# Antibody substitutions against a colicin-like immunity protein

The target is the self-protective colicin-like immunity protein from Bacteroidota.

Target sequence: MNKTIEQLKGLLAEFFKYYKYKDAVNKIKDLKTSGKLSDEVWDKIKNLINDRDLPKGQALNLVAFDANLPLDEDTEDEAYKWLDLFISNIESNEIIEY

Starting antibody Fv, numbered sequentially along each chain: VH: QVQLQESGPGLVKPSQTLSLSCTVSGGPFNSNDILWSWIRQYPGKGLEWIGYIDADGSTEYNPSLKSRITISQHTSENQFSLKLNSVTVADTAVYYCARQHSLLNIPDAFHIWGQGTMVTVSS VL: QSVLTQPPSASGSPGQSVTISCTGTSSNVGLFNFVSWYQHHPGKAPKLIISEVSIRPSGVPDRFSGSKSGNTASLTVSGLQAEDEAEYYCSSFATISNMVFGGGTKLTVL

In silico complex, binder last:
């Protein structure tokens, strides 16, 4: 659990520090497709988000600080919506811009 | 088949600039999936990454050395170079050049290495 | 800080298997499949033996294999031979743009 949270935090901070949303998502998609992103870890990240298993307040922290992106409202629900969309965009065959 | 060969002086005085070249033969010099890299090994110690230059001329440097490093490419001569300013005895090492692969601008493995050149910084 | 830890030495007798570890963090070795392994005989160029955790380049004997569990990558040398006596280094990125090497493992063939 804590290891998976650290991995999600690192993934967001590493890419969203350097790239805008579209470019960050595309690079992560390419890493996943090329096998350079661990499938085991990615599945754990997806389950963590899908099951809403983040500690209280952690979803908001991940999006607001590690992804460094503004939300329409600073709530856990909005943060999880962002994370859901992030997962969906990485899993899709096309890029969805804001 | 691609080969890399380091060249430059084996002895440099403290406070001077260490200048090395790497000549690439037997294959294409520029490709979007290639980084040209420098690595060094201290006597009796492990490897330290110095930096790389990509086909567009963009560089990345080891943060501990960044203020002293310049890596340049000389595409018409199939060469890339390392300059390390203000050397001290601590910069005494074997210096390797290497062809490093990249994927989507993410650095990957060092696939082809030069034989290395010993550089001694004498006090 | 250095993020890749290797044992300083390892040993085995001819014909045995030896495993060399490379421990990083959850954010590099754990998250990404970028670990590579290099064999270095003193006085020669380092040689890439494993890339992307487990991929052997052409010409590398199949007795070299790589794997990863959690934050630890492993190089296994089976059927040890005298020429396997060398220094072995793992590498990954420290951040997405910066490379780092492990401290190296001196493999002795007894």
């Amino acid at each position: 659990m804590n290891k998976t949270i650290e991995q999600l935090k690192g993934l967001l901070a590493e890419f969203f520090k350097y790239y805008k949303y579209k470019d960050a998502v595309n690079k992560i998609k390419d890493l996943k497709t090329s096998g350079k992103l661990s499938d085991e870890v990615w599945d754990k990240i997806k389950n963590l988000i899908n099951d809403r298993d983040l500690p209280k307040g952690q979803a908001l922290n991940l999006v607001a600080f590690d992804a460094n992106l503004p939300l329409d409202e600073d709530t856990e629900d909005e943060a999880y919506k962002w994370l859901d969309l992030f997962i969906s965009n990485i899993e899709s065959n096309e890029i969805i811009e804001y | 088949q691609v080969q890399l060969q380091e060249s430059g002086p084996g002895l440099v005085k403290p406070s001077q600039t260490l200048s090395l070249s790497c000549t690439v033969s037997g294959g294409p010099f520029n490709s979007n999936d290639i980084l040209w890299s420098w690595i060094r090994q201290y006597p009796g110690k492990g490897l330290e990454w110095i930096g790389y230059i990509d086909a567009d001329g963009s560089t990345e440097y080891n943060p501990s050395l960044k203020s002293r490093i310049t890596i340049s490419q000389h595409t018409s001569e199939n060469q890339f170079s390392l300059k390390l300013n203000s050397v001290t005895v601590a910069d005494t090492a074997v210096y390797y050049c290497a062809r490093q692969h990249s994927l989507l601008n993410i650095p990957d493995a060092f696939h082809i290495w030069g034989q290395g050149t010993m550089v001694t910084v004498s006090s | 800080q250095s993020v890749l830890t290797q044992p300083p030495s390892a040993s085995g007798s001819p014909g045995q298997s030896v495993t060399i570890s490379c421990t990083g963090t959850s954010s590099n070795v754990g998250l990404f499949n970028f670990v590579s392994w290099y064999q270095h005989h003193p006085g020669k160029a380092p040689k890439l033996i494993i890339s992307e955790v487990s991929i052997r380049p052409s010409g590398v004997p199949d007795r070299f294999s790589g794997s990863k569990s959690g934050n630890t990558a492993s190089l296994t040398v089976s059927g040890l031979q005298a020429e396997d006596e060398a220094e072995y280094y793992c590498s990954s990125f420290a951040t997405i743009s910066n490379m780092v090497f492990g401290g190296g493992t001196k493999l002795t063939v007894l």

All structures and binding effects here come from computation, not from measurement.

## 1. What happens on changing heavy-chain Leu104 to Asn along with light-chain Leu31 to Val, Phe34 to Gln and Ile96 to Met?

This design is predicted to bind more weakly than the starting antibody, which remains the baseline. Originally, heavy-chain Leu104 touches target Asp30. In the light chain, Leu31 rests on target Leu11 and Leu37, Phe34 on target Leu31 and Lys36, and Ile96 on target Glu14 and Tyr18. The variant cannot be placed reliably, and no single substitution can be blamed.

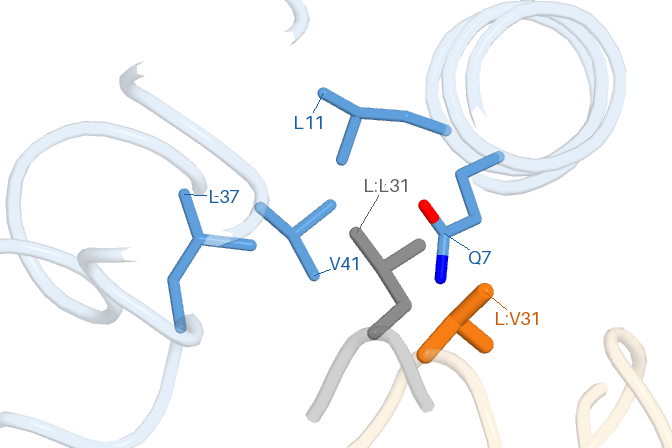
Light-chain Leu31 to Val, overlaid on the baseline pose near target Leu11 and Leu37, with the old side chain gray, the new one orange and target residues blue. Here and below, any dashes link polar atoms that lie close in one sampled model; the text counts only contacts that most of the models share.

## 2. How does heavy-chain Ile106 to Met fare with light-chain Gly30 to Tyr, Phe32 to Thr and Asn33 to Gly?

The combination is predicted to diminish binding and is dropped. In the baseline, heavy-chain Ile106 and light-chain Phe32 meet target Leu31, light-chain Asn33 hydrogen-bonds to the target backbone, and light-chain Gly30 only grazes the surface. Lost packing and hydrogen bonding may both matter, but the new binding geometry is uncertain.

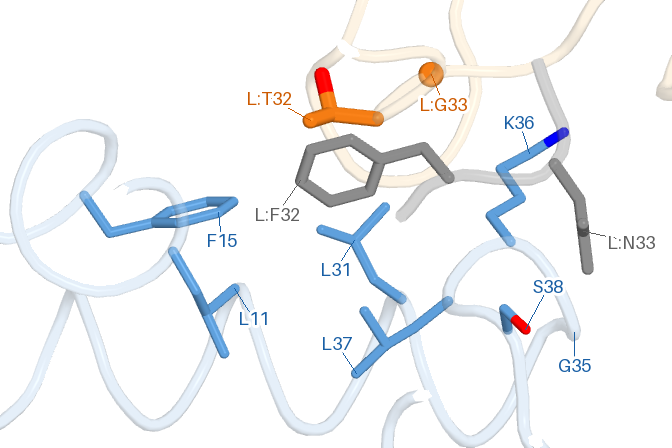
Light-chain Phe32 to Thr and Asn33 to Gly, overlaid on the baseline pose near target Phe15, Leu31 and Gly35.

## 3. What does light-chain Asn33 to Lys do?

It is predicted to be harmful, so Asn stays. Asn lies against target Lys36, pairs with its backbone, and uses its side chain to hydrogen-bond to the backbone of target Gly35. No dependable pose emerges with Lys, which may be too long for that bond and would bring positive charge near target Lys36.

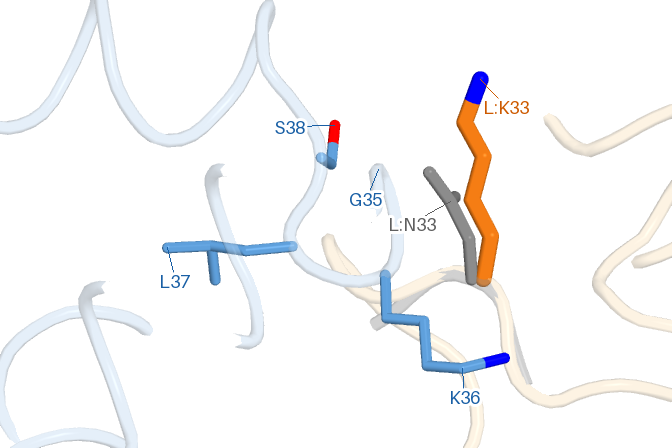
Light-chain Asn33 to Lys, overlaid on the baseline pose beside target Gly35 and Lys36.

## 4. What is the effect of light-chain Ser97 to Ile?

The substitution is predicted to boost binding, and this design becomes the baseline. Ser makes no lasting contact from this CDR-L3 position, whereas Ile sits against target Tyr18, probably covering part of its ring with nonpolar surface. Light-chain Ile96 also reaches target Tyr19, and heavy-chain Leu103 reaches target Asp30.

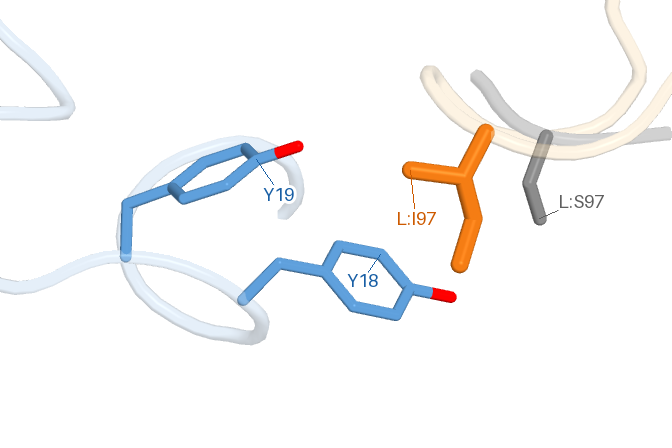
Light-chain Ser97 to Ile beside target Tyr18 and Tyr19.

## 5. How does heavy-chain Asp108 to Ser affect binding?

It is predicted to diminish binding and is not kept. This CDR-H3 Asp forms a salt bridge with target Lys36, while the shorter, neutral Ser holds no stable contact. The missing charge pair is the likely cause, though heavy-chain Leu103 also loses touch with target Asp30.

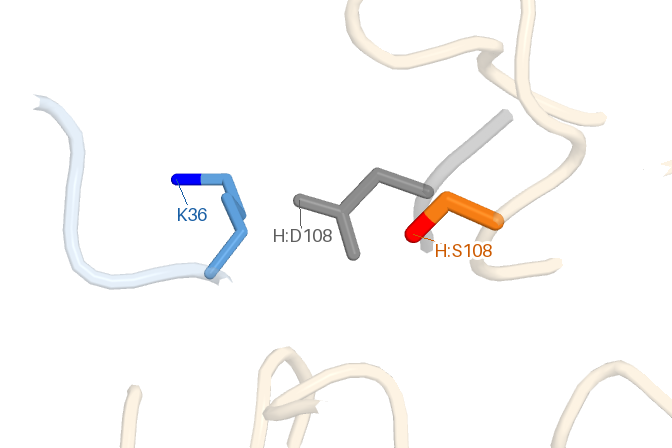
Heavy-chain Asp108 to Ser near target Lys36.

## 6. What follows from heavy-chain Ile106 to Glu?

The design is predicted to bind far more weakly, and the baseline stands. From CDR-H3, Ile leans on target Lys27 and Leu31. The Glu variant has no trustworthy placement, but burying a carboxylate against leucine would plausibly cost more than the nearby lysine could repay.

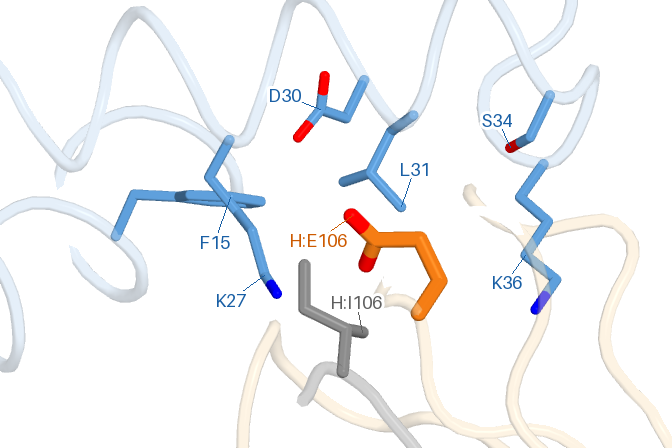
Heavy-chain Ile106 to Glu among target Phe15, Lys27, Asp30 and Leu31.

## 7. What about light-chain Thr95 to Lys?

Lys is predicted to be harmful, so Thr is retained. In the baseline, this CDR-L3 Thr contacts target Tyr18, while Lys merely brushes target Glu14 without forming a salt bridge. Packing on target Tyr19, Lys27 and Asp30 is lost elsewhere, suggesting a wider disturbance.

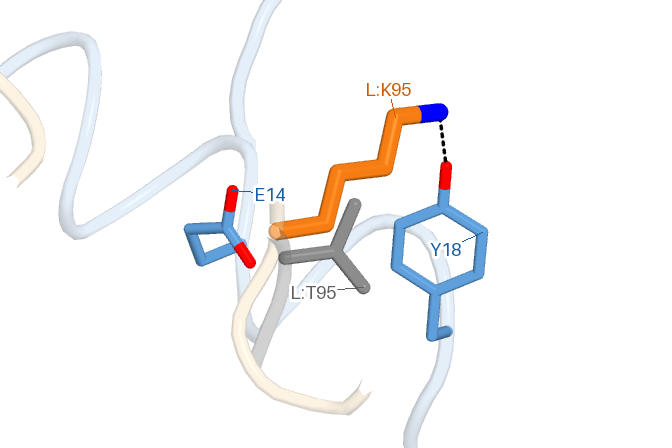
Light-chain Thr95 to Lys near target Glu14 and Tyr18.

## 8. How does light-chain Ile97 to Glu fare?

This substitution is predicted to diminish binding and is discarded. Ile covers target Tyr18, and a charged side chain is probably a poorer partner for that ring. The modelled complex is too uncertain to show what Glu touches.

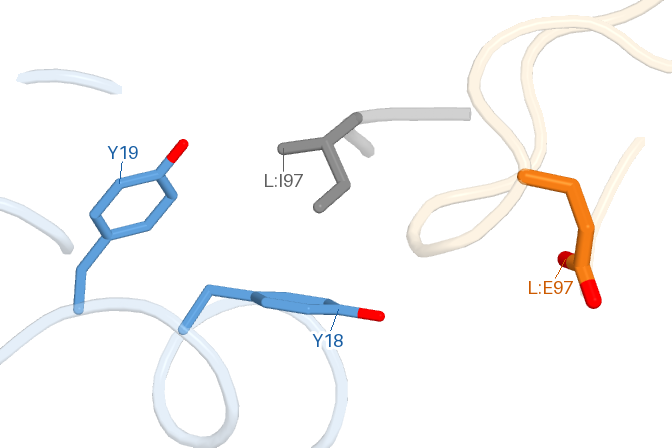
Light-chain Ile97 to Glu, overlaid on the baseline pose beside target Tyr18 and Tyr19.

## 9. What does heavy-chain Leu103 to Phe do?

With Phe, the design is predicted to bind more tightly and becomes the baseline. Leu, in CDR-H3, already contacts target Asp30, Leu31 and Lys36. Phe keeps these and adds target Ser34, so its broad ring seems to cover the end of this helix better, even though heavy-chain Ile106 loses target Lys27.

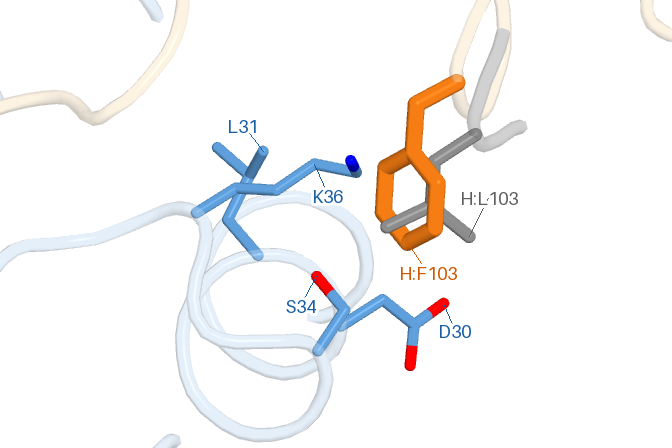
Heavy-chain Leu103 to Phe among target Asp30, Leu31, Ser34 and Lys36.

## 10. What comes of heavy-chain Phe103 to Arg with light-chain Leu31 to Tyr, Phe34 to Val and Glu52 to Asp?

Together they are predicted to be harmless but bring no clear gain, so the baseline is unchanged. Arg trades the broad packing of Phe for a salt bridge with target Asp30. Tyr preserves the contacts of Leu, Asp keeps the salt bridge to target Lys36, and Val loses target Leu31. Heavy-chain Ile106 shifts from target Phe15 and Leu31 to Tyr19 and Lys27. Gains and losses may cancel.

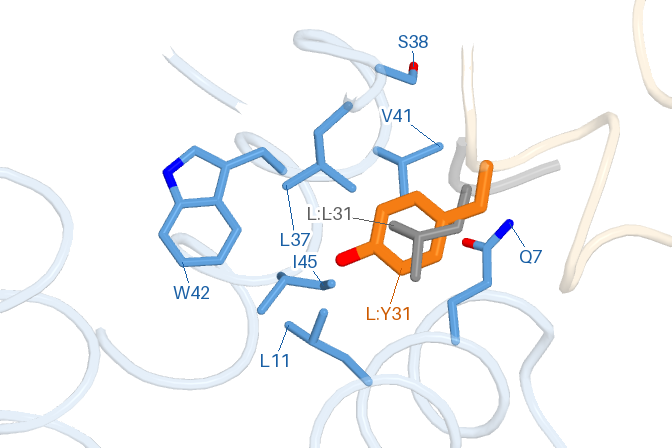
Light-chain Leu31 to Tyr among target Gln7, Leu11, Leu37 and Val41.

## 11. How does heavy-chain Leu104 to Pro combine with light-chain Ser27 to Ala, Leu31 to Ile and Phe34 to Met?

The resulting design is predicted to bind more weakly and is set aside. Pro, which constrains the backbone, loses the hydrogen bond to target Lys27 and the packing Leu supplied. Ala gains packing on target Gly10 and Glu14, but Ile loses target Leu37 and Met loses target Leu31. Hydrogen bonds to target Gln7 and Gly35 also disappear, leaving several possible causes.

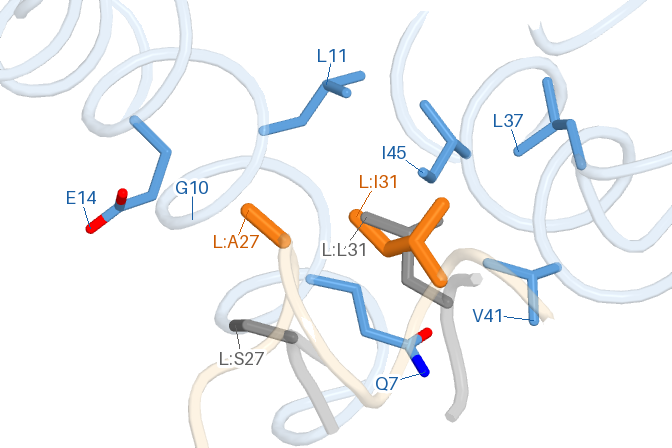
Light-chain Leu31 to Ile and Ser27 to Ala near target Gly10, Leu11, Glu14 and Leu37.

## 12. What is the effect of light-chain Phe32 to Leu?

Leu is predicted to be helpful and joins the baseline. It keeps target Leu31 and Leu37 but gives up the ring's contacts with target Leu11 and Phe15. Among other shifts, the backbone hydrogen bond to target Gln7 passes from light-chain Ser26 to Gly30. A smaller side chain may let CDR-L1 settle differently, but the contacts alone do not explain the gain.

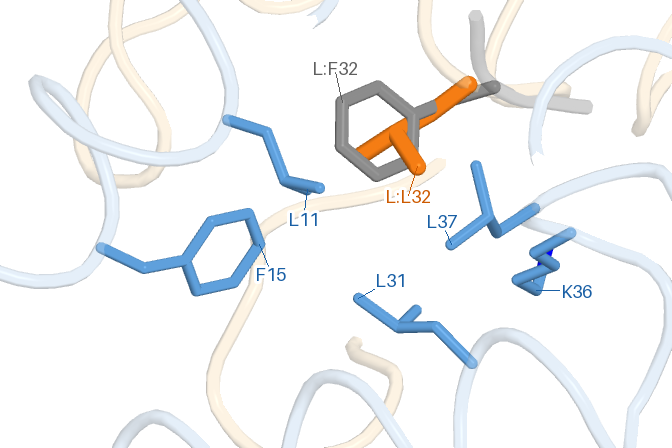
Light-chain Phe32 to Leu among target Leu11, Phe15, Leu31 and Leu37.

## 13. What happens with heavy-chain Leu104 to Ser?

It is predicted to boost binding and is carried forward. Leu presses against target Asp30 and Leu31, whereas Ser hydrogen-bonds to Asp30 and keeps the backbone bond to target Lys27. A hydroxyl probably suits that carboxylate better than a hydrocarbon does. Heavy-chain Phe103 also regains contact with target Asp30.

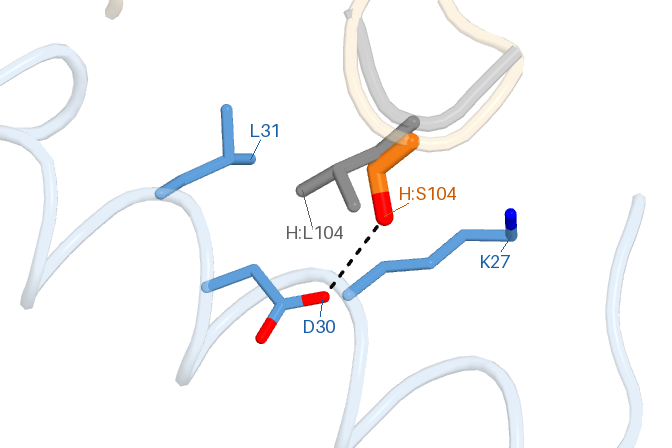
Heavy-chain Leu104 to Ser beside target Lys27, Asp30 and Leu31.

## 14. What about heavy-chain Asn32 to Asp and Asn105 to Gly, plus light-chain Ile55 to Lys and Phe93 to Leu?

This design is predicted to bind more tightly and becomes the baseline. Heavy-chain position 105 skims target Tyr19 and Lys27 both before and after, and the other sites make no persistent contact. Light-chain Glu52 gains packing on target Lys36, while light-chain Leu32 loses a contact it had with target Phe15 in the preceding baseline. These small shifts neither explain the result nor single out a substitution.

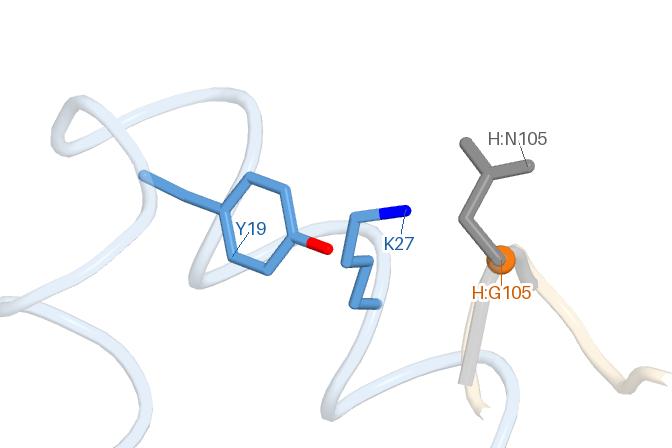
Heavy-chain Asn105 to Gly near target Tyr19 and Lys27.

## 15. What follows from heavy-chain Phe103 to Asp, Ser104 to His and Gly105 to Thr, with light-chain Gly30 to Tyr?

The set is predicted to be very harmful and is rejected. It replaces the ring spanning target Asp30 to Lys36, the Ser bonded to target Asp30, and the light-chain Gly whose backbone bonds to target Gln7. Charge repulsion near Asp30 and crowding are both plausible, but no reliable pose is available to check either.

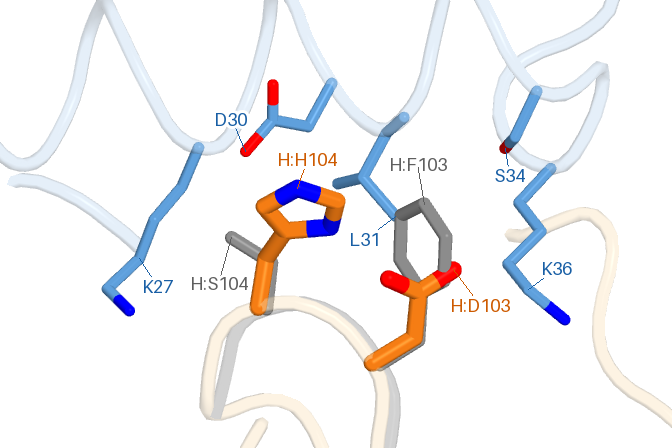
Heavy-chain Phe103 to Asp and Ser104 to His, overlaid on the baseline pose near target Lys27, Asp30 and Lys36.

## 16. How does light-chain Ile97 to Trp affect binding?

Trp is predicted to diminish binding sharply, so Ile stays. Ile touches target Tyr18, and Trp touches both Tyr18 and Tyr19, so the contacts do not account for the drop. The bulky indole may fit this site awkwardly.

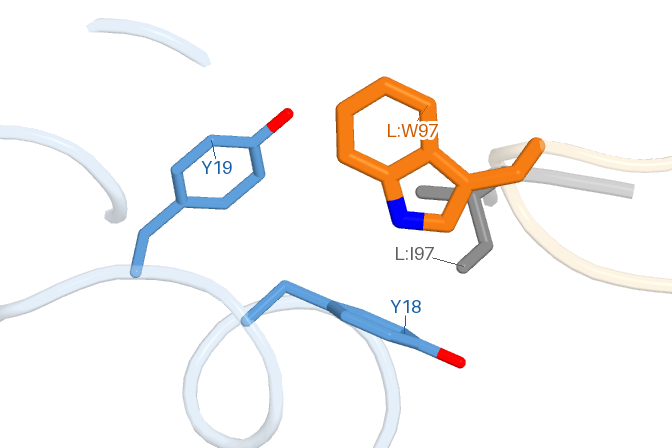
Light-chain Ile97 to Trp beside target Tyr18 and Tyr19.

## 17. What does light-chain Asn33 to Gln do?

The design is predicted to bind more weakly, leaving the baseline in place. Gln retains the backbone pairing and packing with target Lys36 but loses the hydrogen bond to target Gly35. Its extra methylene probably carries the amide out of position.

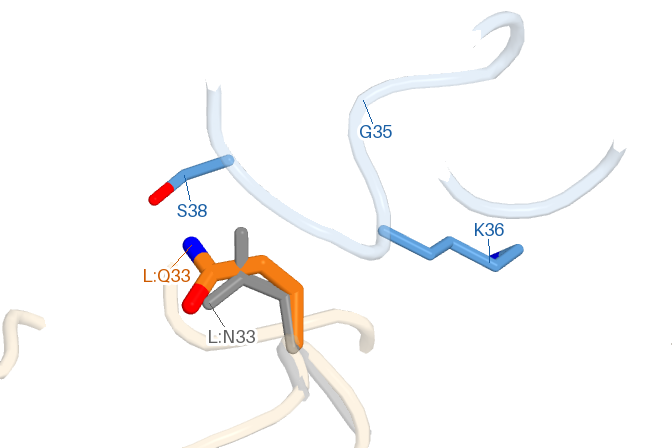
Light-chain Asn33 to Gln near target Gly35, Lys36 and Ser38.

## 18. How does light-chain Leu31 to Tyr fare on its own?

Alone, it is predicted to be harmful and is not adopted. Tyr keeps the contacts of Leu with target Gln7 and Leu11 and adds Gly10, which offers no clear explanation. Since Tyr is tolerated in design 10, its cost may depend on the surrounding residues or be offset there.

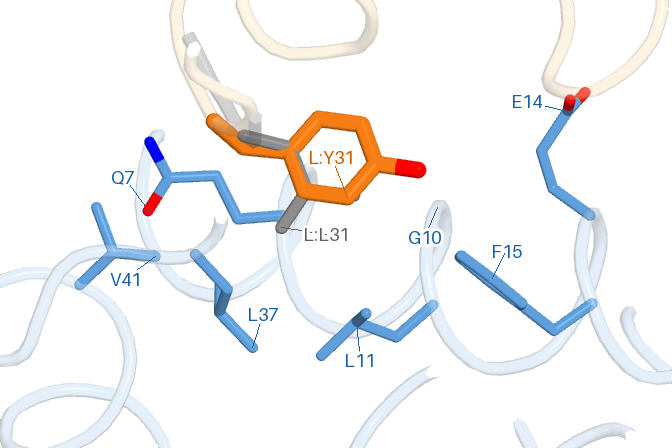
Light-chain Leu31 to Tyr beside target Gln7, Gly10 and Leu11.

## Which design comes out best?

Design 14 does, and it is predicted to bind far more tightly than the start, with a confidently modelled interface. Its heavy chain carries Asn32 to Asp, Leu103 to Phe, Leu104 to Ser and Asn105 to Gly. Its light chain carries Phe32 to Leu, Ile55 to Lys, Phe93 to Leu and Ser97 to Ile.

Final sequence: VH: QVQLQESGPGLVKPSQTLSLSCTVSGGPFNSDDILWSWIRQYPGKGLEWIGYIDADGSTEYNPSLKSRITISQHTSENQFSLKLNSVTVADTAVYYCARQHSFSGIPDAFHIWGQGTMVTVSS VL: QSVLTQPPSASGSPGQSVTISCTGTSSNVGLLNFVSWYQHHPGKAPKLIISEVSKRPSGVPDRFSGSKSGNTASLTVSGLQAEDEAEYYCSSLATIINMVFGGGTKLTVL

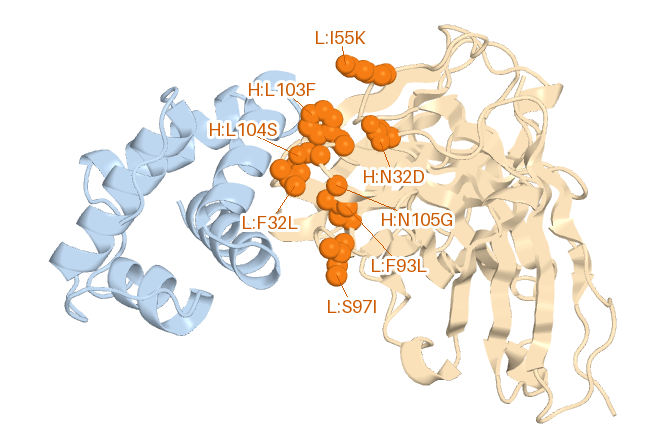
The final complex, with the target pale blue, the antibody pale orange and side chains that differ from the start as orange spheres.

## What does this target want from a binder?

The predictions favor nonpolar cover for target Leu11, Phe15, Leu31 and Leu37, supplied by heavy-chain Phe103 and Ile106 and light-chain Leu31, Leu32 and Phe34. Around target Tyr18, they favor medium-sized aliphatic side chains, as in light-chain Ile96 and Ile97.

Among polar contacts, they favor acidic partners for target Lys36 at heavy-chain 108 and light-chain 52, a small hydroxyl at heavy-chain 104 for target Asp30, and Asn at light-chain 33 for the backbone of target Gly35.

They disfavor Glu at heavy-chain 106 or light-chain 97, Lys at light-chain 95, and longer side chains at light-chain 33. Extra bulk also needs care: Trp at light-chain 97 and Tyr alone at light-chain 31 touch more of the target, yet both are predicted to diminish binding.